# Designing a minibinder against a bacterial acyl carrier protein

The binder covers a mostly helical surface of a bacterial acyl carrier protein, where hydrophobic side chains lie among polar and charged ones, next to a short loop.

The target's sequence: MDEPLFAAIRRIAADVFGVPVDQITPASSHDSIENWDSIHHLNLVLSLEHAFSVQFEPEQIQQMLSIDLVVRQVREAMARRDAGTSR

The starting binder, 92 residues long: PSIEEIKDEMKDFLDFLKEEAGEYFAESLLDSLKESLDEISDEDFEENKDELMEAFEFFAGSVGYRMGSLEGLKDSYKDMREFALQIDRLRR

The predicted pose of the binder on its target:
Amino acid sequence: MDEPLFAAIRRIAADVFGVPVDQITPASSHDSIENWDSIHHLNLVLSLEHAFSVQFEPEQIQQMLSIDLVVRQVREAMARRDAGTSR
Amino acid sequence: PSIEEIKDEMKDFLDFLKEEAGEYFAESLLDSLKESLDEISDEDFEENKDELMEAFEFFAGSVGYRMGSLEGLKDSYKDMREFALQIDRLRR
């Protein structure tokens, strides 16, 4: 787990879901976070895209089933962004 | 209208959403978009004003009183995404 990246994503997720940041763990999912519904999922995706200046592919968004999977998708998108902006 | 007046109109709408639709739009995202609007240079804003205004007008239009339906809400998120993408493209 990338601790700095996880910490940033954790804070964003906590803000979106309206829960204390310490409630967010890598295993947190729609089953453990009561209000992780489609509305909050979309707000999370948009918040992440804006915060990290990335654009997720639809299949990446579909794979955001838990916080640890969210971290993976963000890391992947940032790597793609950085490879495309290399000059 | 001036660039500052247009930016203020956009920021006022984002503040309206914080106050009146906070259960649908994350406060931190709305605040971040306001901050990012101010990061767009006047030159980039003016050159891309039509595209940015169009994205804003679609977003604001889809939010209106259509908030009473799930399908209308999904459209407003798609339009918000496009608005945010234009801001992010221009603030860099």
């Amino acid at each position: 787990m990338d601790e700095p990246l996880f910490a940033a994503i954790r804070r964003i997720a906590a803000d979106v879901f309206g829960v204390p940041v310490d409630q967010i763990t890598p295993a947190s999912s729609h089953d453990s976070i009561e209000n992780w519904d489609s509305i909050h999922h979309l707000n999370l995706v948009l918040s992440l895209e804006h915060a990290f200046s990335v654009q997720f592919e639809p299949e990446q968004i579909q794979q955001m089933l838990s916080i640890d999977l969210v971290v993976r998708q963000v890391r992947e998108a940032m790597a793609r962004r950085d490879a495309g902006t290399s000059r | 209208p001036s660039i500052e007046e247009i930016k203020d109109e956009m920021k006022d709408f984002l503040d309206f959403l914080k106050e009146e639709a906070g259960e649908y739009f994350a406060e931190s995202l709305l605040d971040s978009l306001k901050e990012s609007l101010d990061e767009i240079s006047d030159e980039d804003f003016e050159e891309n004003k039509d595209e940015l205004m169009e994205a804003f007008e679609f977003f604001a239009g889809s939010v209106g009183y259509r908030m009473g339906s799930l399908e209308g809400l999904k459209d407003s998120y798609k339009d918000m995404r496009e608005f945010a993408l234009q801001i992010d493209r221009l603030r860099r």

The surface runs from the target's Ile39 through Leu42, Asn43, Leu46, Ser47 and Glu49 to His50, flanked by Asp15 and by the loop from Ser53 to Phe56. The structures and binding effects described here, however believable, are computed rather than measured. Each round makes replacements in the baseline, the best binder so far, and is compared with it.

## Round 1

Q: What happens with A26N in a loop, plus M80R and R81E in helix 4?

A: Predicted affinity is far lower. In the baseline, Ala26 meets the target's Asn43 and Met80 grazes its Leu46. The binder's Arg81 lies against the target's Leu46, forms a salt bridge with Glu49 and hydrogen-bonds to the Phe56 backbone. Reversing that charge probably brings repulsion, but the variant cannot be placed reliably, so its contacts are unknown.

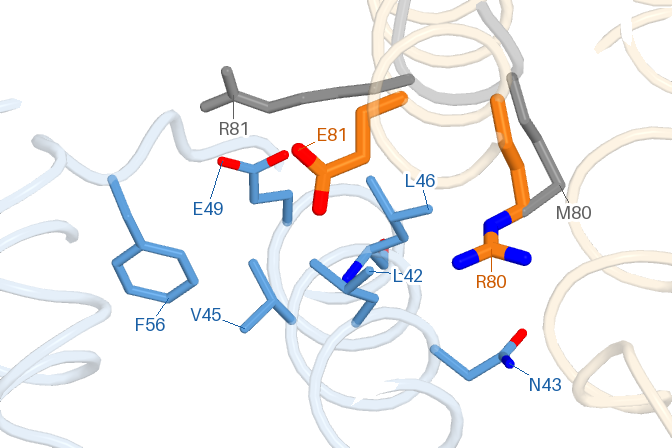
R81E and M80R overlaid on the earlier pose near the target's Leu46, Glu49 and Phe56, with old side chains gray, new ones orange and target residues blue. These views use one predicted model apiece and draw its polar contacts as dashes; the text goes by what most predictions agree on, which may be fewer bonds.

## Round 2

Q: How do F25Y in a loop and L85E in helix 4 fare?

A: The pair is predicted to diminish binding. The binder's Phe25 only brushes the target's Asn43, while Leu85 rests on its Gln55. Glutamate may cover that side chain poorly, though no dependable pose emerges to show it.

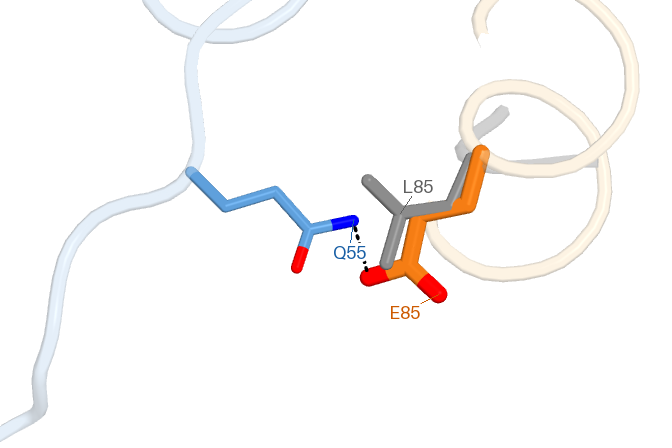
L85E beside the target's Gln55.

## Round 3

Q: What follows from A26S in a loop and S36L in helix 2?

A: Predicted affinity is lower, and the binding geometry is uncertain. The binder's Ala26 hydrogen-bonds to the target's Asn43 through backbone, which serine could also do. Leucine, however, cannot reproduce the hydrogen bond from Ser36 to the target's His50. Either replacement could be responsible.

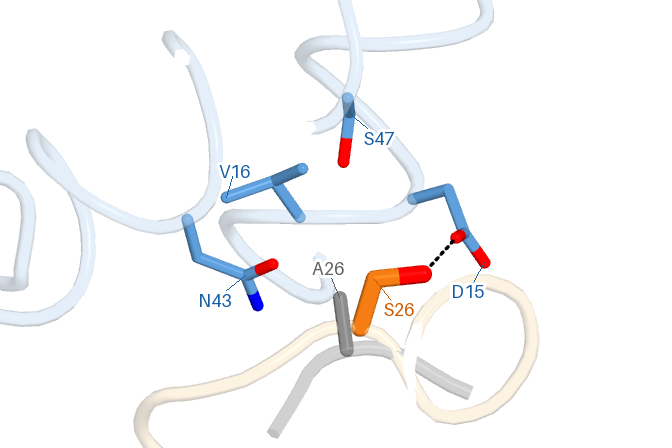
A26S near the target's Asn43 and Ser47.

## Round 4

Q: What do L29F and S36A, both in helix 2, do?

A: They are predicted to diminish binding. The binder's Leu29 nestles against the target's Leu46 and His50, where a rigid ring may fit less well. Alanine also removes the Ser36 hydroxyl. With no trustworthy model of the complex, these costs cannot be separated.

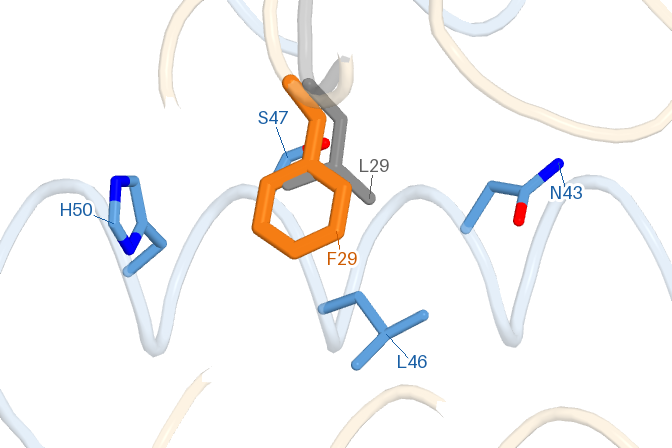
L29F near the target's Leu46 and His50.

## Round 5

Q: What is the effect of S32Y in helix 2 with D88Y in helix 4?

A: Predicted affinity is lower. The binder's Ser32 skims the target's His50, and Asp88 both touches and hydrogen-bonds to it. Two tyrosines could crowd this histidine, although the variant's placement is unresolved.

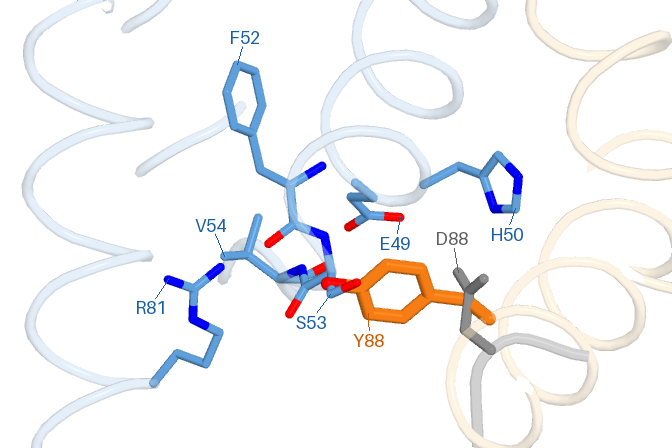
D88Y overlaid on the earlier pose near the target's Glu49, His50 and Ser53.

## Round 6

Q: How does the binder respond to S32E and D88S?

A: This combination is predicted to diminish binding, and its pose is unclear. Serine may be too short to reach the target's His50 as the binder's Asp88 does. Both pairs tried here remove Asp88, suggesting that it matters, but both also alter Ser32.

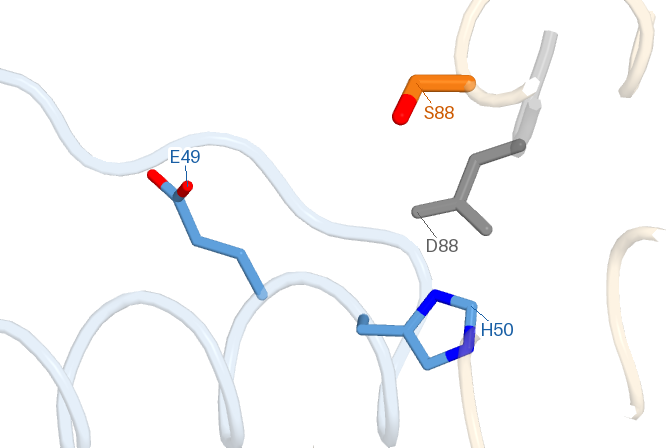
D88S overlaid on the earlier pose beside the target's Glu49 and His50.

## Round 7

Q: What comes of the loop replacements F25L and R92D?

A: Predicted affinity is lower, with no reliable pose. The binder's Arg92 hydrogen-bonds to the target's Ser53 but sits near the target's own Arg81. Aspartate should relieve that repulsion, so charge alone does not explain the result. Phe25 has little contact to lose, though it might support the binder's loop.

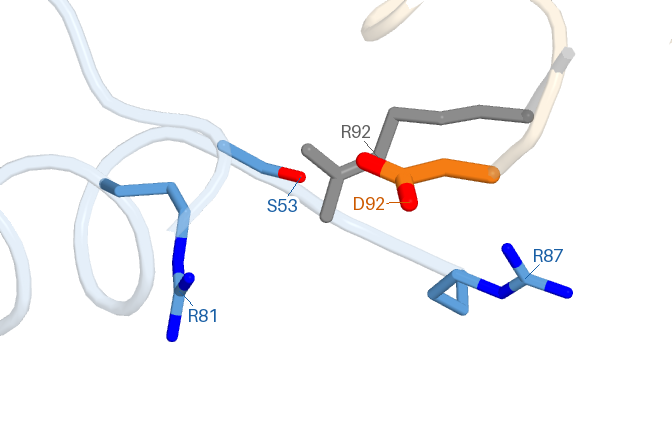
R92D near the target's Ser53, Arg81 and Arg87.

## Round 8

Q: How do Y24L in helix 1, F25Y after it and L33V in helix 2 perform?

A: Together they are predicted to diminish binding. The binder's Tyr24 covers the target's Ile39 and makes a backbone hydrogen bond to Asn43, while Leu33 leans on the target's His50. Smaller side chains may leave gaps at both spots, but the modelled complex is too uncertain to tell.

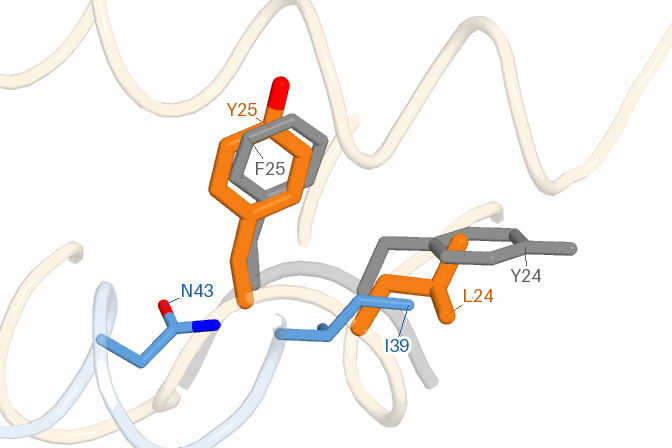
Y24L and F25Y overlaid on the earlier pose by the target's Ile39 and Asn43.

## Round 9

Q: What happens when F25R joins Y77W in helix 4?

A: Predicted affinity is lower. The binder's Tyr77 presses on the target's Leu42 and hydrogen-bonds to Asn43. Tryptophan's different shape may not suit that space, and arginine puts a charge in the binder's loop. No convincing pose distinguishes these possibilities.

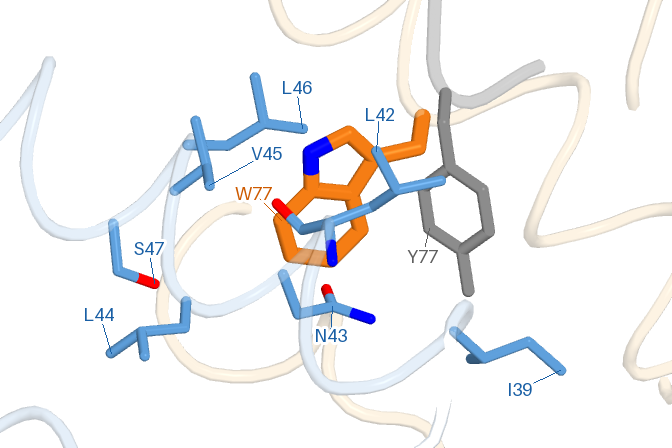
Y77W overlaid on the earlier pose near the target's Leu42, Asn43 and Leu46.

## Round 10

Q: What do Y24A, L73I in helix 4 and R92K do together?

A: The trio is predicted to diminish binding and leaves the pose in doubt. The binder's Tyr24 and Leu73 both contact the target's Ile39, so removing the ring and rebranching the leucine could uncover it. Lysine keeps the positive charge near the target's Arg81.

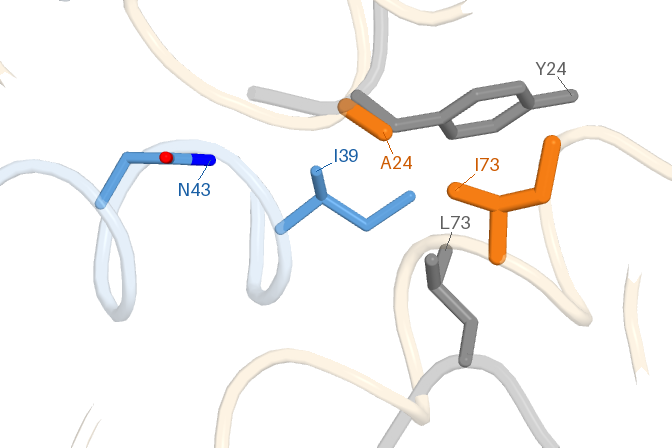
Y24A and L73I overlaid on the earlier pose by the target's Ile39 and Asn43.

## Round 11

Q: How does Y77N fare alongside the loop replacement R91E?

A: Predicted affinity is much lower, and the variant has no clear placement. Asparagine probably cannot cover the target's Leu42 as tyrosine does; like tryptophan, it may be the wrong shape. Glutamate also cannot donate the hydrogen bond that the binder's Arg91 gives to the target's His50 backbone.

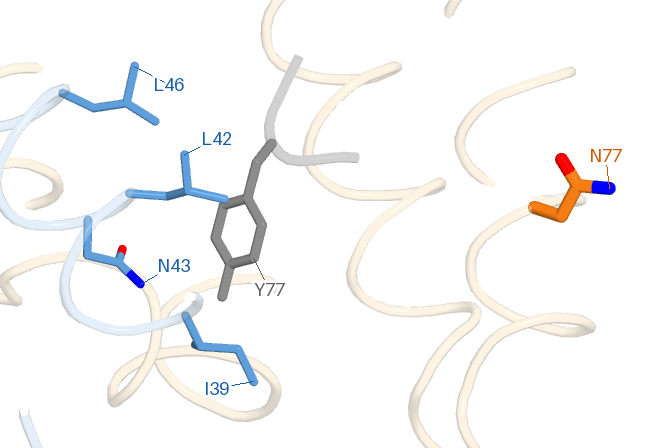
Y77N overlaid on the earlier pose near the target's Leu42 and Asn43.

## Round 12

Q: What results from E20Q in helix 1, S36A and R81N?

A: These are predicted to diminish binding sharply, with no credible pose. The binder's Glu20 has no lasting target contact, and alanine again removes the Ser36 hydroxyl. Asparagine lacks the reach and charge that the binder's Arg81 offers the target's Glu49. Both variants lacking this arginine suffer heavily, making it the likeliest cause.

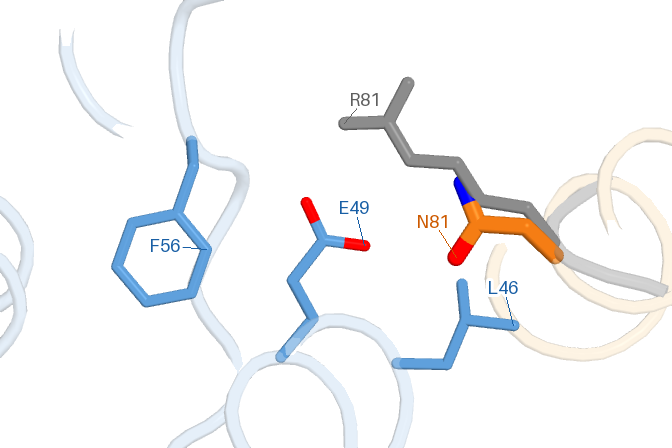
R81N overlaid on the earlier pose by the target's Leu46, Glu49 and Phe56.

## Round 13

Q: What is the outcome of A26Q, L33S and S36H?

A: Predicted affinity is far lower. Glutamine may be too large where the binder's Ala26 meets the target's Asn43, as asparagine may have been. The other replacements alter two contacts with the target's His50. The pose is unsettled, so no single cause can be assigned.

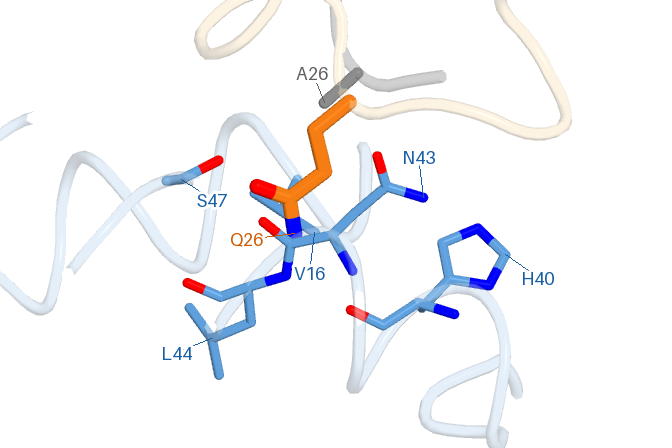
A26Q overlaid on the earlier pose near the target's His40, Asn43 and Ser47.

## Round 14

Q: What happens with A26S, A84M in helix 4 and R91T?

A: The set is predicted to boost binding, and all three enter the baseline. The binder's Ala84 had no stable contact, whereas Met84 reaches the target's Leu46, Glu49 and His50. This added hydrophobic coverage plausibly drives the gain, though it is not tested alone.

The binder's Ser26 preserves both interactions with the target's Asn43, which casts suspicion on S36L in round 3. Leu29 now also touches the target's Ser47. Thr91 makes no persistent contact and Ser36 loses its hydrogen bond, so neither earlier bond to the target's His50 appears essential.

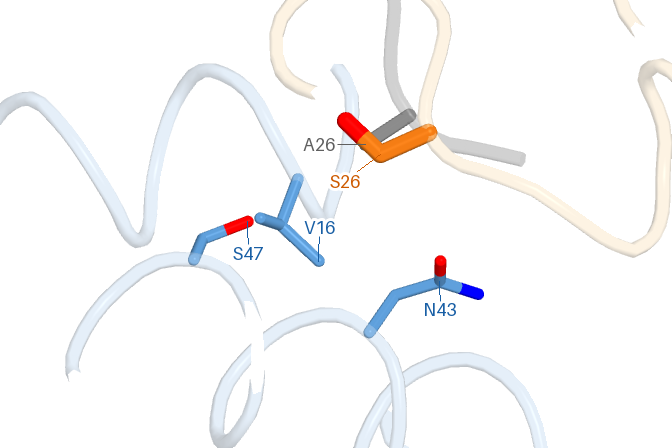
A26S near the target's Val16, Asn43 and Ser47.

## Round 15

Q: How do S36Y and L85K affect the baseline?

A: Predicted affinity is much lower, and the complex cannot be modelled with confidence. The binder's Ser36 now only grazes the target's His50, so added bulk is a likelier problem than a lost bond. Lysine, like glutamate before it, may be a poor substitute for Leu85 against the target's Gln55.

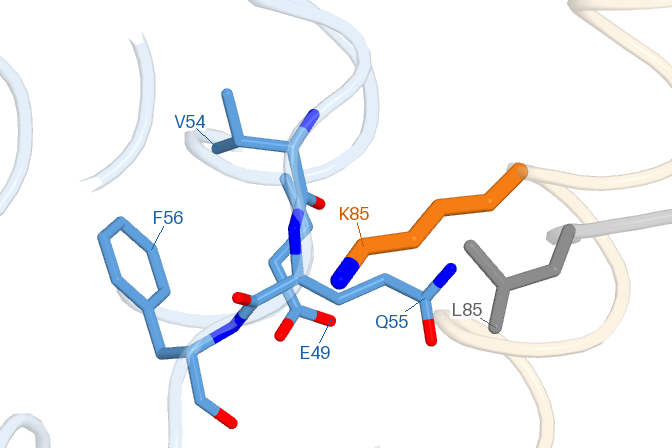
L85K overlaid on the earlier pose near the target's Glu49 and Gln55.

## Round 16

Q: What follows from L85H with R92A?

A: Predicted affinity is higher, and both are carried forward. The binder's His85 keeps leucine's contact with the target's Gln55 and adds a hydrogen bond, as a polar ring can. Ala92 skims the target's Ser53, just as Arg92 does by this stage. Dropping its charge might help too, so the credit remains unassigned.

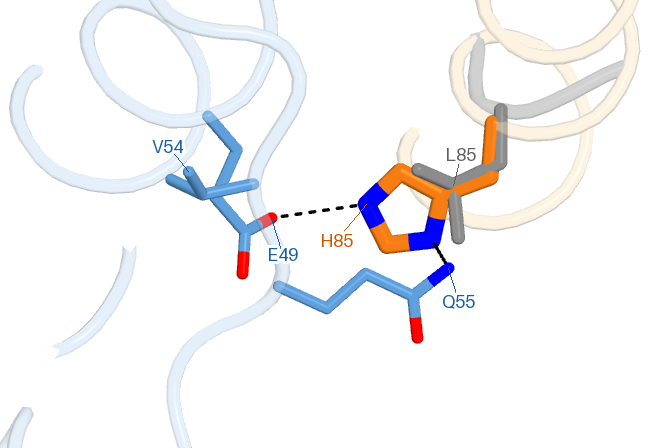
L85H beside the target's Glu49, Val54 and Gln55.

## Round 17

Q: What do the loop replacements M67E and A92T do?

A: They are predicted to boost binding and join the baseline. Binder position 67 has no regular target contact before or after, and Thr92 only brushes the target's Ser53, like alanine. Meanwhile the binder's Leu73 loses contact with the target's Ile39, and Tyr77 loses its Asn43 hydrogen bond and a contact with Leu46. The contacts do not explain this gain.

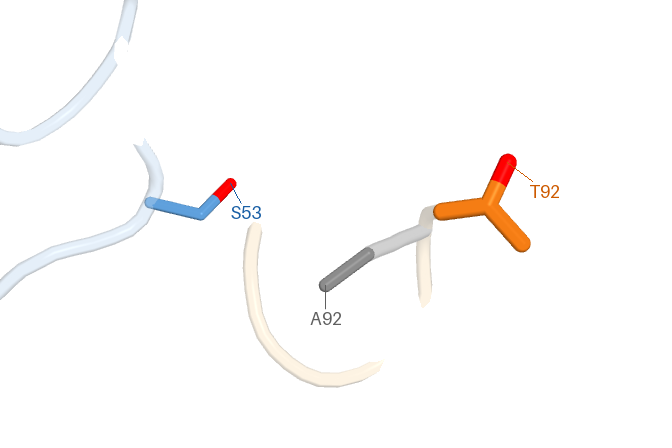
A92T beside the target's Ser53.

## The resulting binder

The best design comes from round 17 and carries A26S, M67E, A84M, L85H, R91T and R92T relative to the start. Its predicted affinity is far higher than the starting binder's, and its interface is modelled with confidence.

Its sequence: PSIEEIKDEMKDFLDFLKEEAGEYFSESLLDSLKESLDEISDEDFEENKDELMEAFEFFAGSVGYREGSLEGLKDSYKDMREFMHQIDRLTT

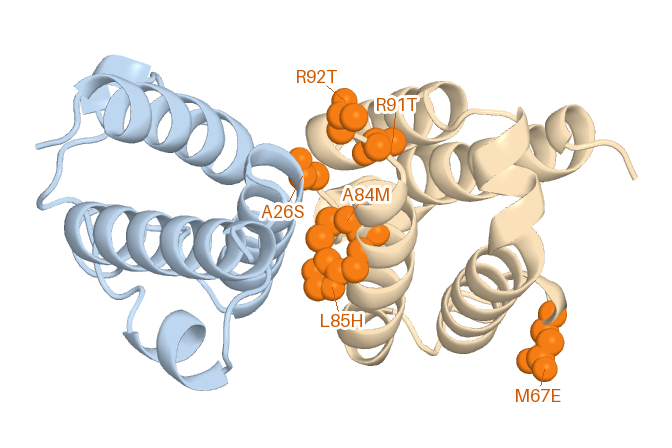
The whole final complex, with the target pale blue, the binder pale orange and side chains that differ from the start as orange spheres.

## What this target wants

The predictions favor hydrophobic coverage of the target's Leu46, supplied by the binder's Leu29, Met80 and Met84. Tyrosines at binder positions 24 and 77 cover the target's Ile39 and Leu42. A small residue at 26 suits the backbone hydrogen bond to the target's Asn43.

Around that core, they favor arginine at binder position 81, pairing with the target's Glu49 and Phe56 backbone. Histidine suits 85, where in the final model it rests on the target's Gln55 and hydrogen-bonds to Glu49. The target's His50 takes hydrogen bonds from the binder's Ser32 and Asp88 and packing from Leu29, Leu33 and Met84. The binder's Ser28 hydrogen-bonds to the target's Asp15, and small neutral residues suffice at binder positions 91 and 92.

Above all, the predictions discourage replacing the binder's Arg81. They also disfavor larger residues at 26 and 36, glutamate or lysine at 85, and changes to Tyr24, Phe25, Tyr77 or Asp88. Because every round combines replacements, each of these preferences remains an inference.